# Mutating a minibinder against arsenate reductase BH3485

The target was arsenate reductase BH3485 from Synechococcales.

Target sequence: MAPPIKVYSYSRCSTCRKALAWLDANNLAYEVVDITIAPPSKEVLSLAFERLVRRQLLFNTSGQSYRALGAQVVKAMSDDDALTALAADGRLIKRPFVALPSGDFLVGFKPEDWNQALLG

Starting binder sequence: QYYKYFKSLKEVRENFLKMFQDEEDYLDFVRYVKKELGVDEKELLKYWAQFYAQNKELVESGEAEAVDFFEFVKEKEENR

A model of the two together, with the target as the first chain:
């Protein structure tokens, strides 16, 4: 059986609420995981990283965790160290982080991308 | 009123909030700026209108980060 759409999100995240409303409106089944309690593993993040145009797309660059690390420190990290940091602190990860049954990923809510990946 | 792109500080705030995943991150940033630079929210929003006017494409593409704006504010405060 194929796994459901897995949405790593945070209940207070407005972008996450928009994404979930979009899934509901399109009658798509999904499960929700609190990204601050059970963030995606380093292995999962590594797979997502391989599919993204830029490493920075994985980071919530406007949050307190990113600010505490410092942008220059993050940008100077090795890819391995960056993935370790993301796996260790779900508040660092851009929300929603979505694992698709196909093995592909969606990071952040962009309706055009979501239309293509899930409806198209 | 302050700049070509915005008619009010309310519009500036709505635009600036798009930089943040939620209002909690926004308020944490505002408190951080006030603590570090002595700039309150109203003054910060006036700086955002300036920053946005100068960096619109980078903001809209997602390449401009909140830290870039913090450094912009810091520089403006140091040159006052």
């Amino acid at each position: 059986m194929a796994p459901p759409i897995k949405v790593y999100s945070y209940s207070r995240c407005s972008t996450c609420r928009k994404a979930l409303a979009w899934l509901d409106a399109n009658n798509l089944a999904y499960e929700v995981v609190d990204i601050t309690i059970a963030p995606p593993s380093k292995e999962v993040l590594s797979l997502a990283f391989e599919r993204l145009v830029r490493r920075q797309l994985l980071f919530n660059t406007s949050g307190q965790s990113y600010r505490a690390l410092g942008a220059q420190v993050v940008k100077a990290m090795s890819d391995d160290d960056a993935l370790t940091a993301l796996a260790a602190d779900g508040r660092l990860i851009k929300r929603p982080f979505v694992a698709l049954p196909s093995g592909d990923f969606l990071v952040g809510f962009k309706p055009e991308d979501w239309n293509q990946a899930l409806l198209g | 009123q302050y700049y070509k792109y915005f008619k009010s500080l309310k519009e500036v705030r709505e635009n600036f909030l798009k930089m943040f995943q939620d209002e909690e991150d926004y308020l944490d940033f505002v408190r951080y700026v006030k603590k570090e630079l002595g700039v309150d929210e109203k003054e910060l929003l006036k700086y955002w209108a300036q920053f946005y006017a100068q960096n619109k494409e980078l903001v809209e593409s997602g390449e401009a980060e909140a830290v870039d704006f913090f450094e912009f504010v810091k520089e403006k405060e140091e040159n006052r």

All structures and outcomes described here were predicted by computation rather than measured, and real binding may differ.

## E24Y, Y32M, S61Y and E65I

The first design combined E24Y, Y32M, S61Y and E65I, and predicted affinity fell sharply relative to its parent, the starting binder. In the parent, E24 formed a salt bridge with target R12, Y32 lay against target R67, and S61 grazed target R54. The binder's loop residue E65 hydrogen-bonded to target Q56 and Y66, rested against T61 and Y66, and paired with K75. The mutant could not be placed reliably on the target, and no single mutation could be blamed.

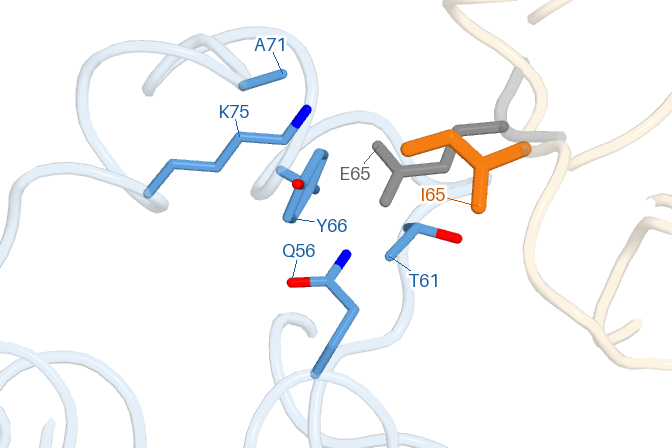
E65I beside target Q56, Y66 and K75, with the old side chain in gray, the new one in orange and target residues in blue. Throughout, dashed lines are the polar contacts of just the one model drawn; the text goes by what most predictions agree on, which may be fewer bonds.

## Y32W

With Y32W alone, predicted affinity rose. In the binder's second helix, tryptophan lay against target R67 as tyrosine had, and its broader ring may have offered a better surface for the flat guanidinium group. Nearby, binder D28 gained a salt bridge with R67, while binder E24 lost its bridge to target R12. This design became the parent.

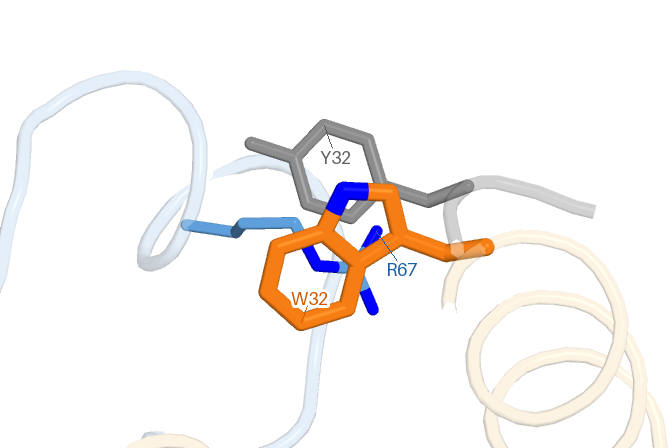
Y32W next to target R67.

## E24K

E24K, in the second helix, made the modelled interface deteriorate severely. The parent's glutamate only brushed target Y10, and the lysine variant had no dependable binding mode. Losing so light a contact hardly explained the result, but reversing the charge near target R12 may have introduced repulsion.

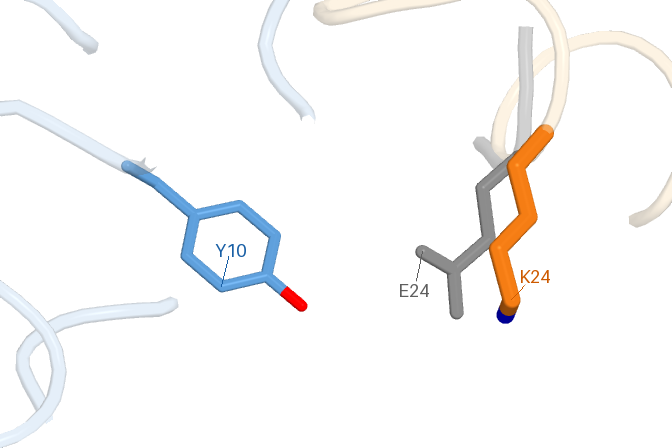
E24K laid onto the parent's pose, near target Y10.

## E24R

Predicted affinity also fell with E24R, though less steeply. Where glutamate had grazed target Y10, arginine brought a positive charge close to target R12, and the bridge between binder D28 and target R67 disappeared. Together, the lysine and arginine results suggested that a residue making little contact could still matter through its charge.

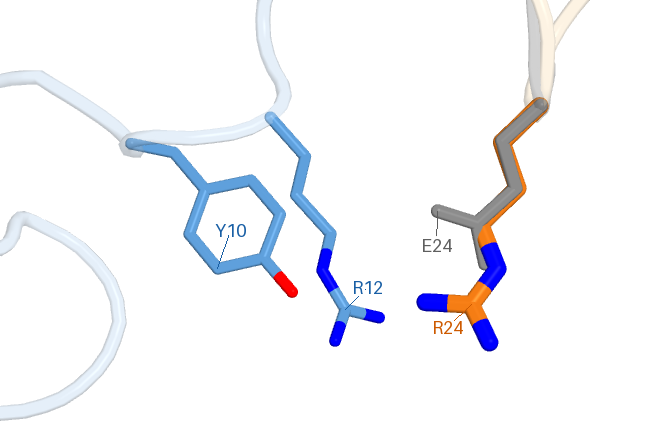
E24R with target Y10 and R12.

## E65L

The loop mutation E65L lowered predicted affinity. Leucine still rested on target T61 but gave up the hydrogen bonds to Q56 and Y66, the packing against Y66 and the salt bridge with K75. Binder E24 gained a hydrogen bond to target Y10, while D28 lost its bridge to target R67. A hydrocarbon side chain apparently could not stand in for a carboxylate among these polar partners.

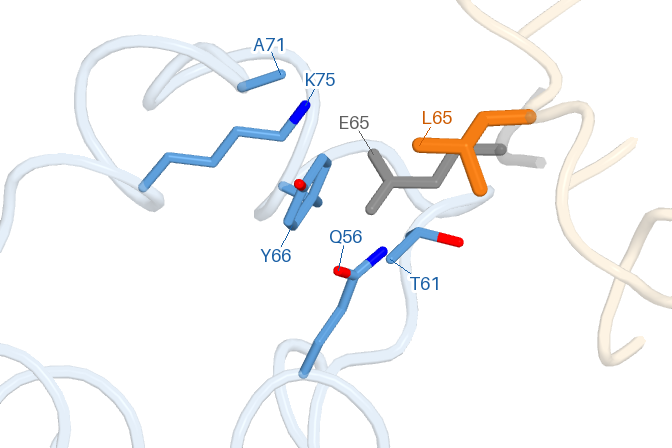
E65L among target Q56, T61, Y66 and K75.

## Q21L, D28N, E63R and E65Y

When Q21L, D28N, E63R and E65Y were made together, the modelled interface deteriorated greatly. In the parent, loop residue Q21 hydrogen-bonded to target T15 and the backbone of R95, D28 paired with target R67, E63 skimmed target R54, and E65 held its polar network. No convincing complex emerged for the mutant. Stripping acidic groups from a face that met a basic surface was a plausible cause, although the individual effects could not be separated.

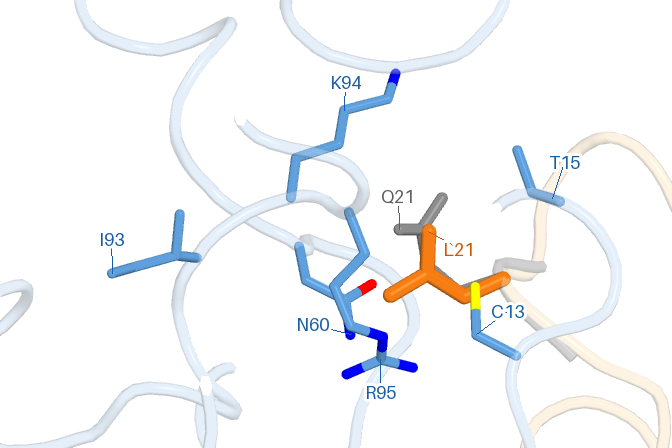
Q21L superimposed on the parent's pose, with target C13, T15, K94 and R95.

## E65M

E65M caused a large fall in predicted affinity. Like leucine, methionine retained only the packing on target T61, leaving Q56, Y66 and K75 without the glutamate. Binder D25 came to rest against target G63, and the bridge from D28 to target R67 was lost. Length and flexibility seemed no substitute for the carboxylate, though the contacts did not show why methionine fared worse than leucine.

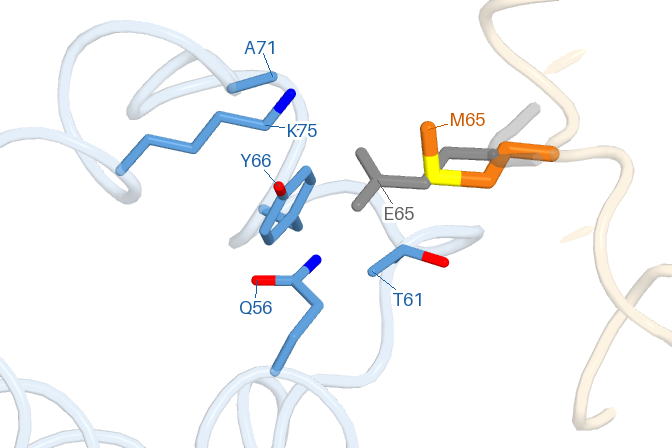
E65M with target Q56, T61, Y66 and K75.

## D22W

With D22W, in the loop after the binder's first helix, predicted affinity fell steeply. Aspartate had formed a salt bridge with target R95, whereas the tryptophan variant could not be positioned with confidence. Either the added bulk or the missing charge could have been responsible.

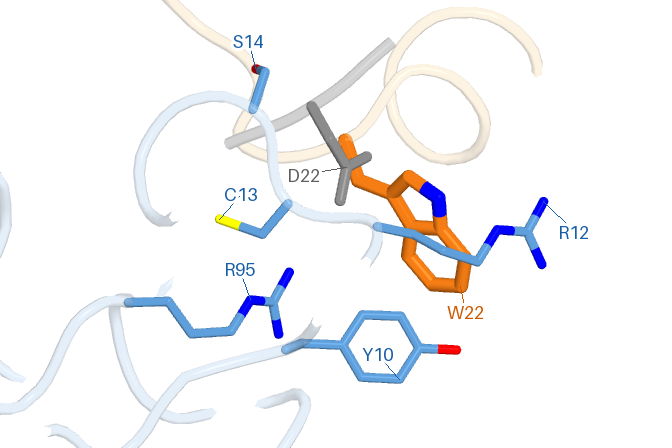
D22W near target Y10, R12, C13 and R95.

## D22L

D22L likewise made the modelled interface deteriorate badly. Leucine could not reproduce the salt bridge to target R95, and again no reliable arrangement was found. Because a much smaller hydrophobic residue also failed, loss of the negative charge became the likelier shared explanation.

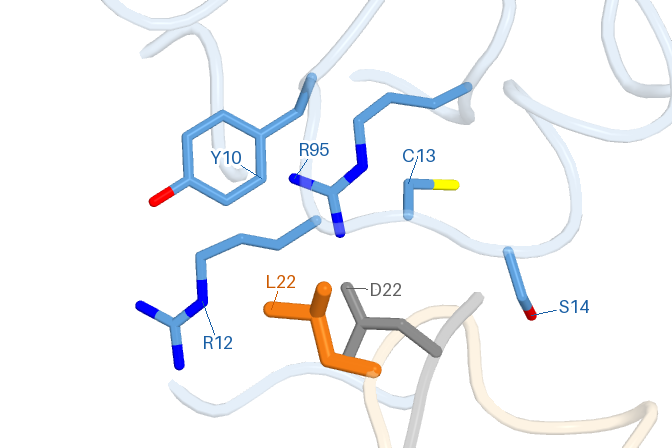
D22L beside target Y10, R12, C13 and R95.

## A66G

Predicted affinity fell with A66G, in the binder's fourth helix. Alanine's methyl group had sat against target S62, but glycine made only glancing contact with target T61 and S62. Binder D28 also lost its bridge to target R67. Removing the methyl probably loosened the packing, and glycine's flexibility may have destabilized the helix.

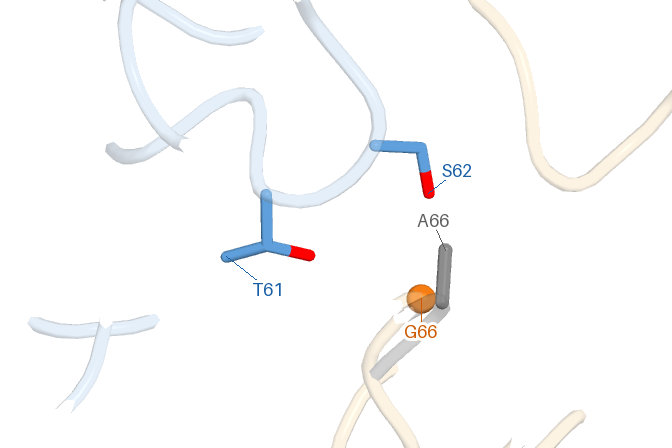
A66G opposite target T61 and S62.

## Q21M

Q21M sent predicted affinity sharply down. The parent's glutamine lay against target R95 and hydrogen-bonded to that residue's backbone, while its own backbone bonded to target T15. The mutant yielded no trustworthy complex. Methionine is similar in size but lacks the side-chain amide, which suggested that filling the space was insufficient without the hydrogen bond to R95.

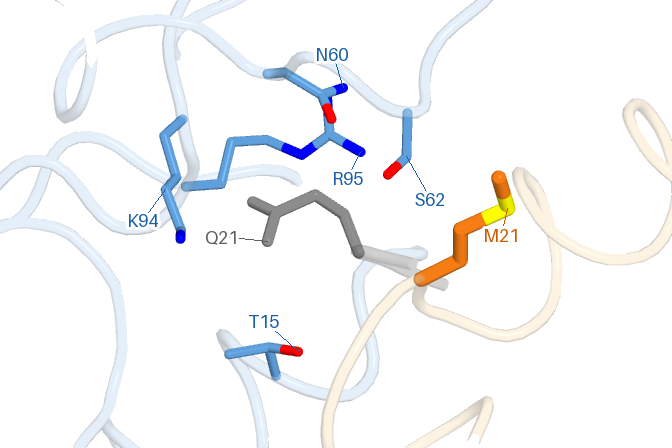
Q21M placed on the parent's pose, with target T15, N60, K94 and R95.

## F20Y, D22S, D25N and E63Y

The combination of F20Y, D22S, D25N and E63Y produced a severe deterioration of the modelled interface. Binder F20 had contacted target S62, D22 and D25 had both paired with target R95, and E63 had lightly touched target R54. D25, in the second helix, had also hydrogen-bonded to target N60. The mutant's placement was uncertain. Neutralizing the acidic partners of R95 was a likely contributor, consistent with the single mutations at binder position 22.

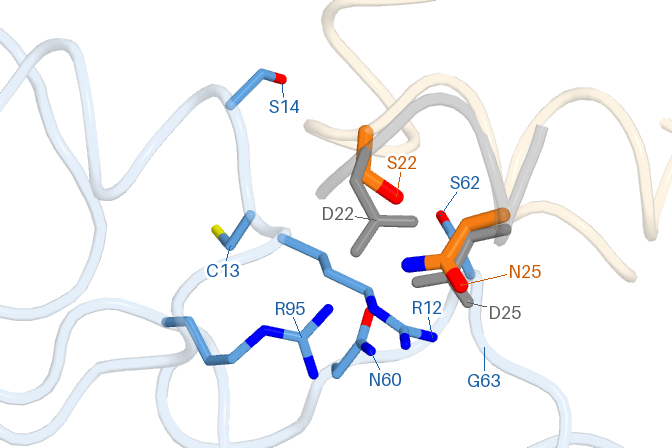
D25N and D22S overlaid on the parent's pose, near target R12, N60 and R95.

## E65P

With E65P, predicted affinity fell a long way. Proline scarcely reached target T61 and made none of glutamate's bonds to Q56, Y66 or K75. New contacts appeared elsewhere: binder E24 and E63 formed salt bridges with target R91 and R54, respectively, and D25 met target G63. These evidently did not compensate for the missing carboxylate, and proline may also have constrained the loop unfavorably.

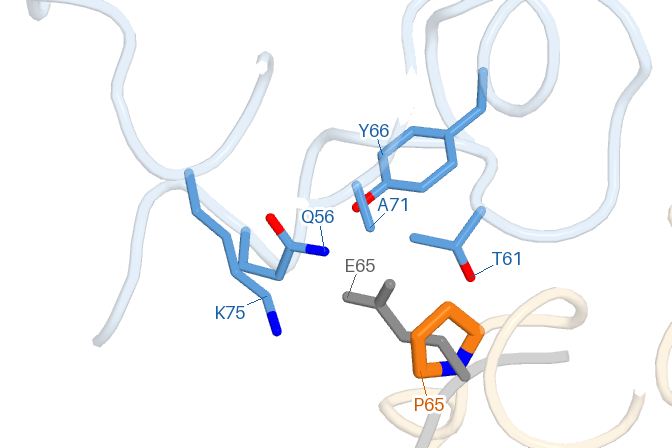
E65P alongside target Q56, T61, Y66 and K75.

## M19L, Q21W, D25W and G62E

A design carrying M19L, Q21W, D25W and G62E showed a large drop in predicted affinity. In the parent, the backbone of M19 in the first helix hydrogen-bonded to target S62, Q21 and D25 engaged target R95, and loop residue G62 brushed target R54. No dependable pose remained. Tryptophans may have crowded the polar site around R95, but the result said little about any one mutation.

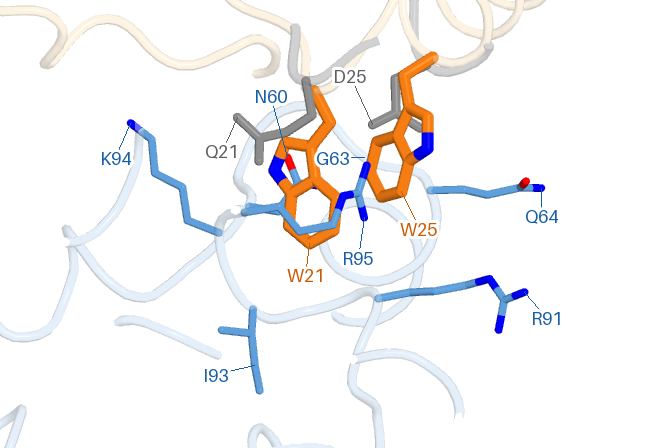
Q21W and D25W laid onto the parent's pose, with target N60, G63, K94 and R95.

## F20M

The modelled interface deteriorated with F20M, just after the first helix. Methionine packed against target S62 as phenylalanine had, and binder E63 gained contact with target R54. These contacts did not explain the decline, although the rigid aromatic ring may have supported the binder's loop better.

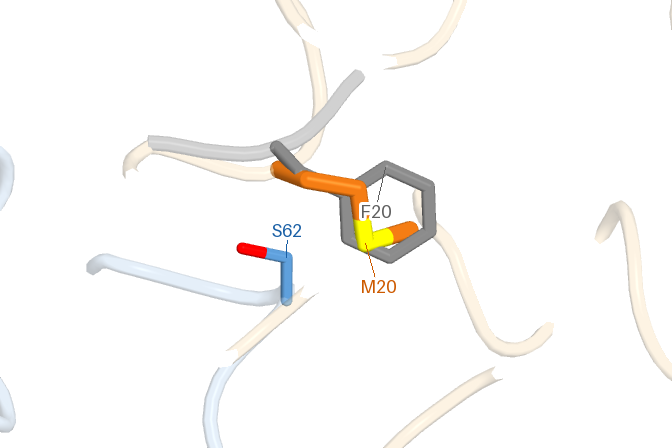
F20M next to target S62.

## M19Q, D28Q, S61W and G62Y

Together, M19Q, D28Q, S61W and G62Y lowered predicted affinity greatly. The backbones of binder M19 and S61 had hydrogen-bonded to target S62 and R54, respectively, while D28 had paired with target R67 and G62 had grazed R54. The mutant could not be docked convincingly. The lost charge and the bulky rings at the end of the third helix were both possible causes.

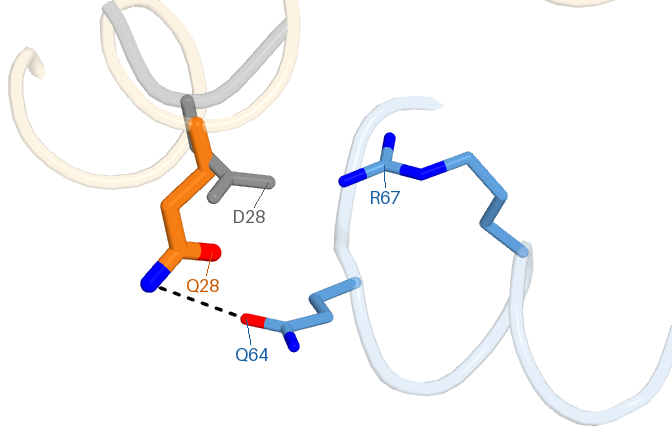
D28Q with target Q64 and R67.

## A66M

A66M raised predicted affinity. Methionine lay against target S62, as alanine had, so no new partner accounted for the gain. The order of glycine, alanine and methionine at this position suggested that a larger nonpolar side chain filled the available space better. This design, carrying Y32W and A66M, became the parent.

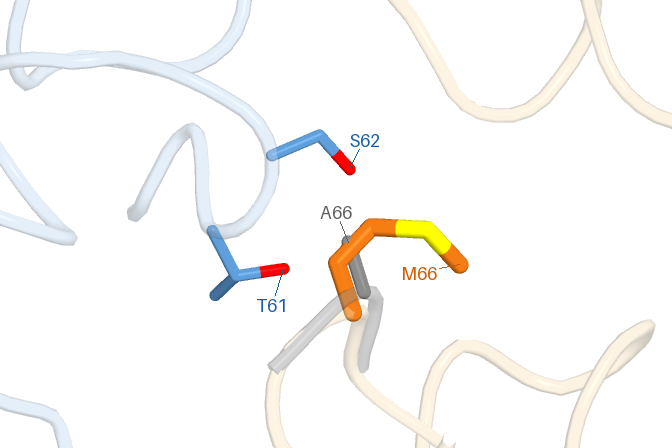
A66M opposite target T61 and S62.

## D22E, D25E, Q50E and G62E

With D22E, D25E, Q50E and G62E, the modelled interface improved. Binder E22 kept the salt bridge to target R95 while its packing shifted from C13 to Y10. In this parent, D25 only hydrogen-bonded to target N60; the longer E25 kept that bond, contacted target G63 and paired with R95. Where binder G62 had skimmed target R54, E62 lay against target L57 and formed salt bridges with K94 and K110. Binder position 50, in the third helix, made no lasting contact before or after.

Longer acidic side chains and added negative charge probably suited this basic surface, but no mutation could be credited alone. G62E had also appeared in a design that fared very poorly, a reminder that a combination's outcome need not reflect each member. All four mutations were carried into the new parent.

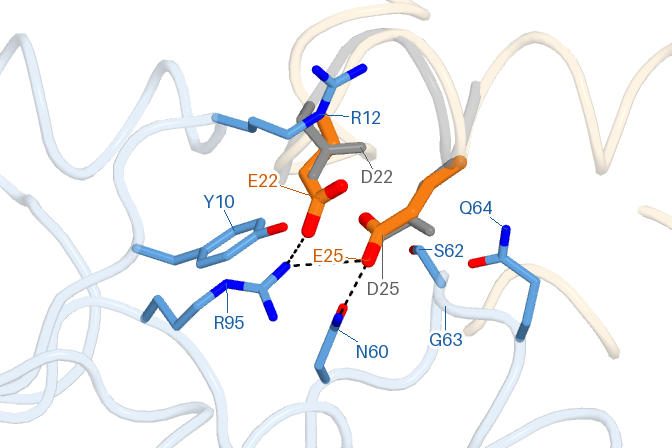
D25E and D22E with target Y10, N60, G63 and R95.

## D40S

D40S left predicted affinity essentially unchanged. Neither aspartate nor serine at this binder loop position made persistent contact with the target, so the charge was probably too distant to matter. The parent was retained.

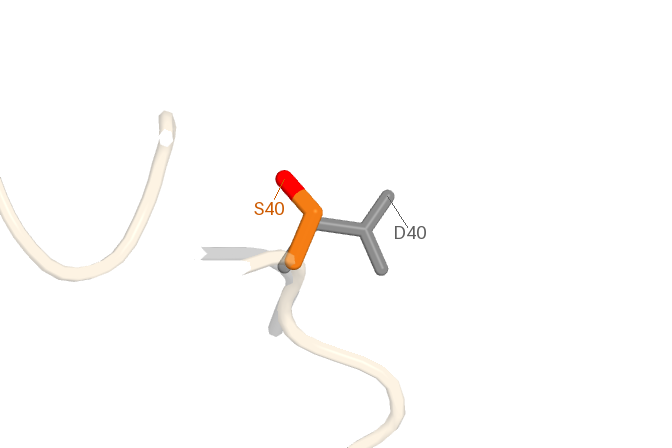
D40S, with no target residue near enough to be drawn.

## The final design

The best design carried D22E, D25E, Y32W, Q50E, G62E and A66M. Its predicted affinity was far above that of the starting binder, and its interface was modelled with confidence.

Final binder sequence: QYYKYFKSLKEVRENFLKMFQEEEEYLDFVRWVKKELGVDEKELLKYWAEFYAQNKELVESEEAEMVDFFEFVKEKEENR

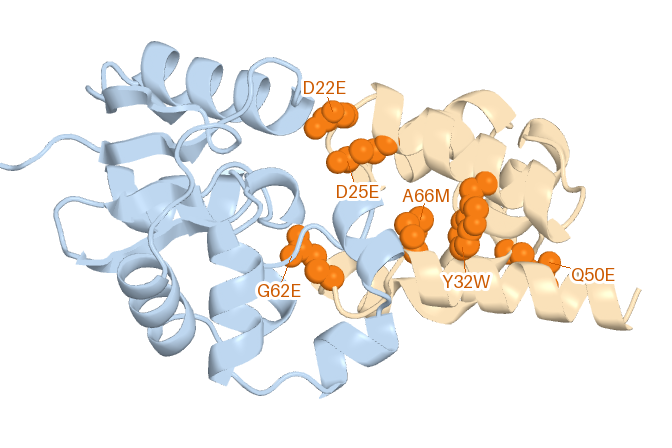
The final complex, with the target in pale blue, the binder in pale orange and side chains that differ from the start as orange spheres.

## What this target wants from a binder

The predictions favored acidic side chains placed against the target's basic residues. Binder E22 and E25 converged on target R95, D28 paired with target R67, and E62 reached target K94 and K110. Binder E65 joined target Q56, Y66 and K75, and every replacement tried there lowered predicted affinity. Glutamine was preferred at binder position 21, where it hydrogen-bonded to the backbone of target R95 while its own backbone, in the final design, bonded to target S14.

Around these polar contacts, the models favored close packing: binder W32 against target R67, and F20 and M66 against target S62. The backbones of binder M19 and S61 added hydrogen bonds, and V67, which was never varied, rested on target A71.

The predictions disfavored positive charge at binder position 24, hydrophobic replacements at 21, 22 and 65, methionine at 20 and glycine at 66. Negative charge appeared to matter where it faced the target's basic surface, since removing it at the distant position 40 made no appreciable difference.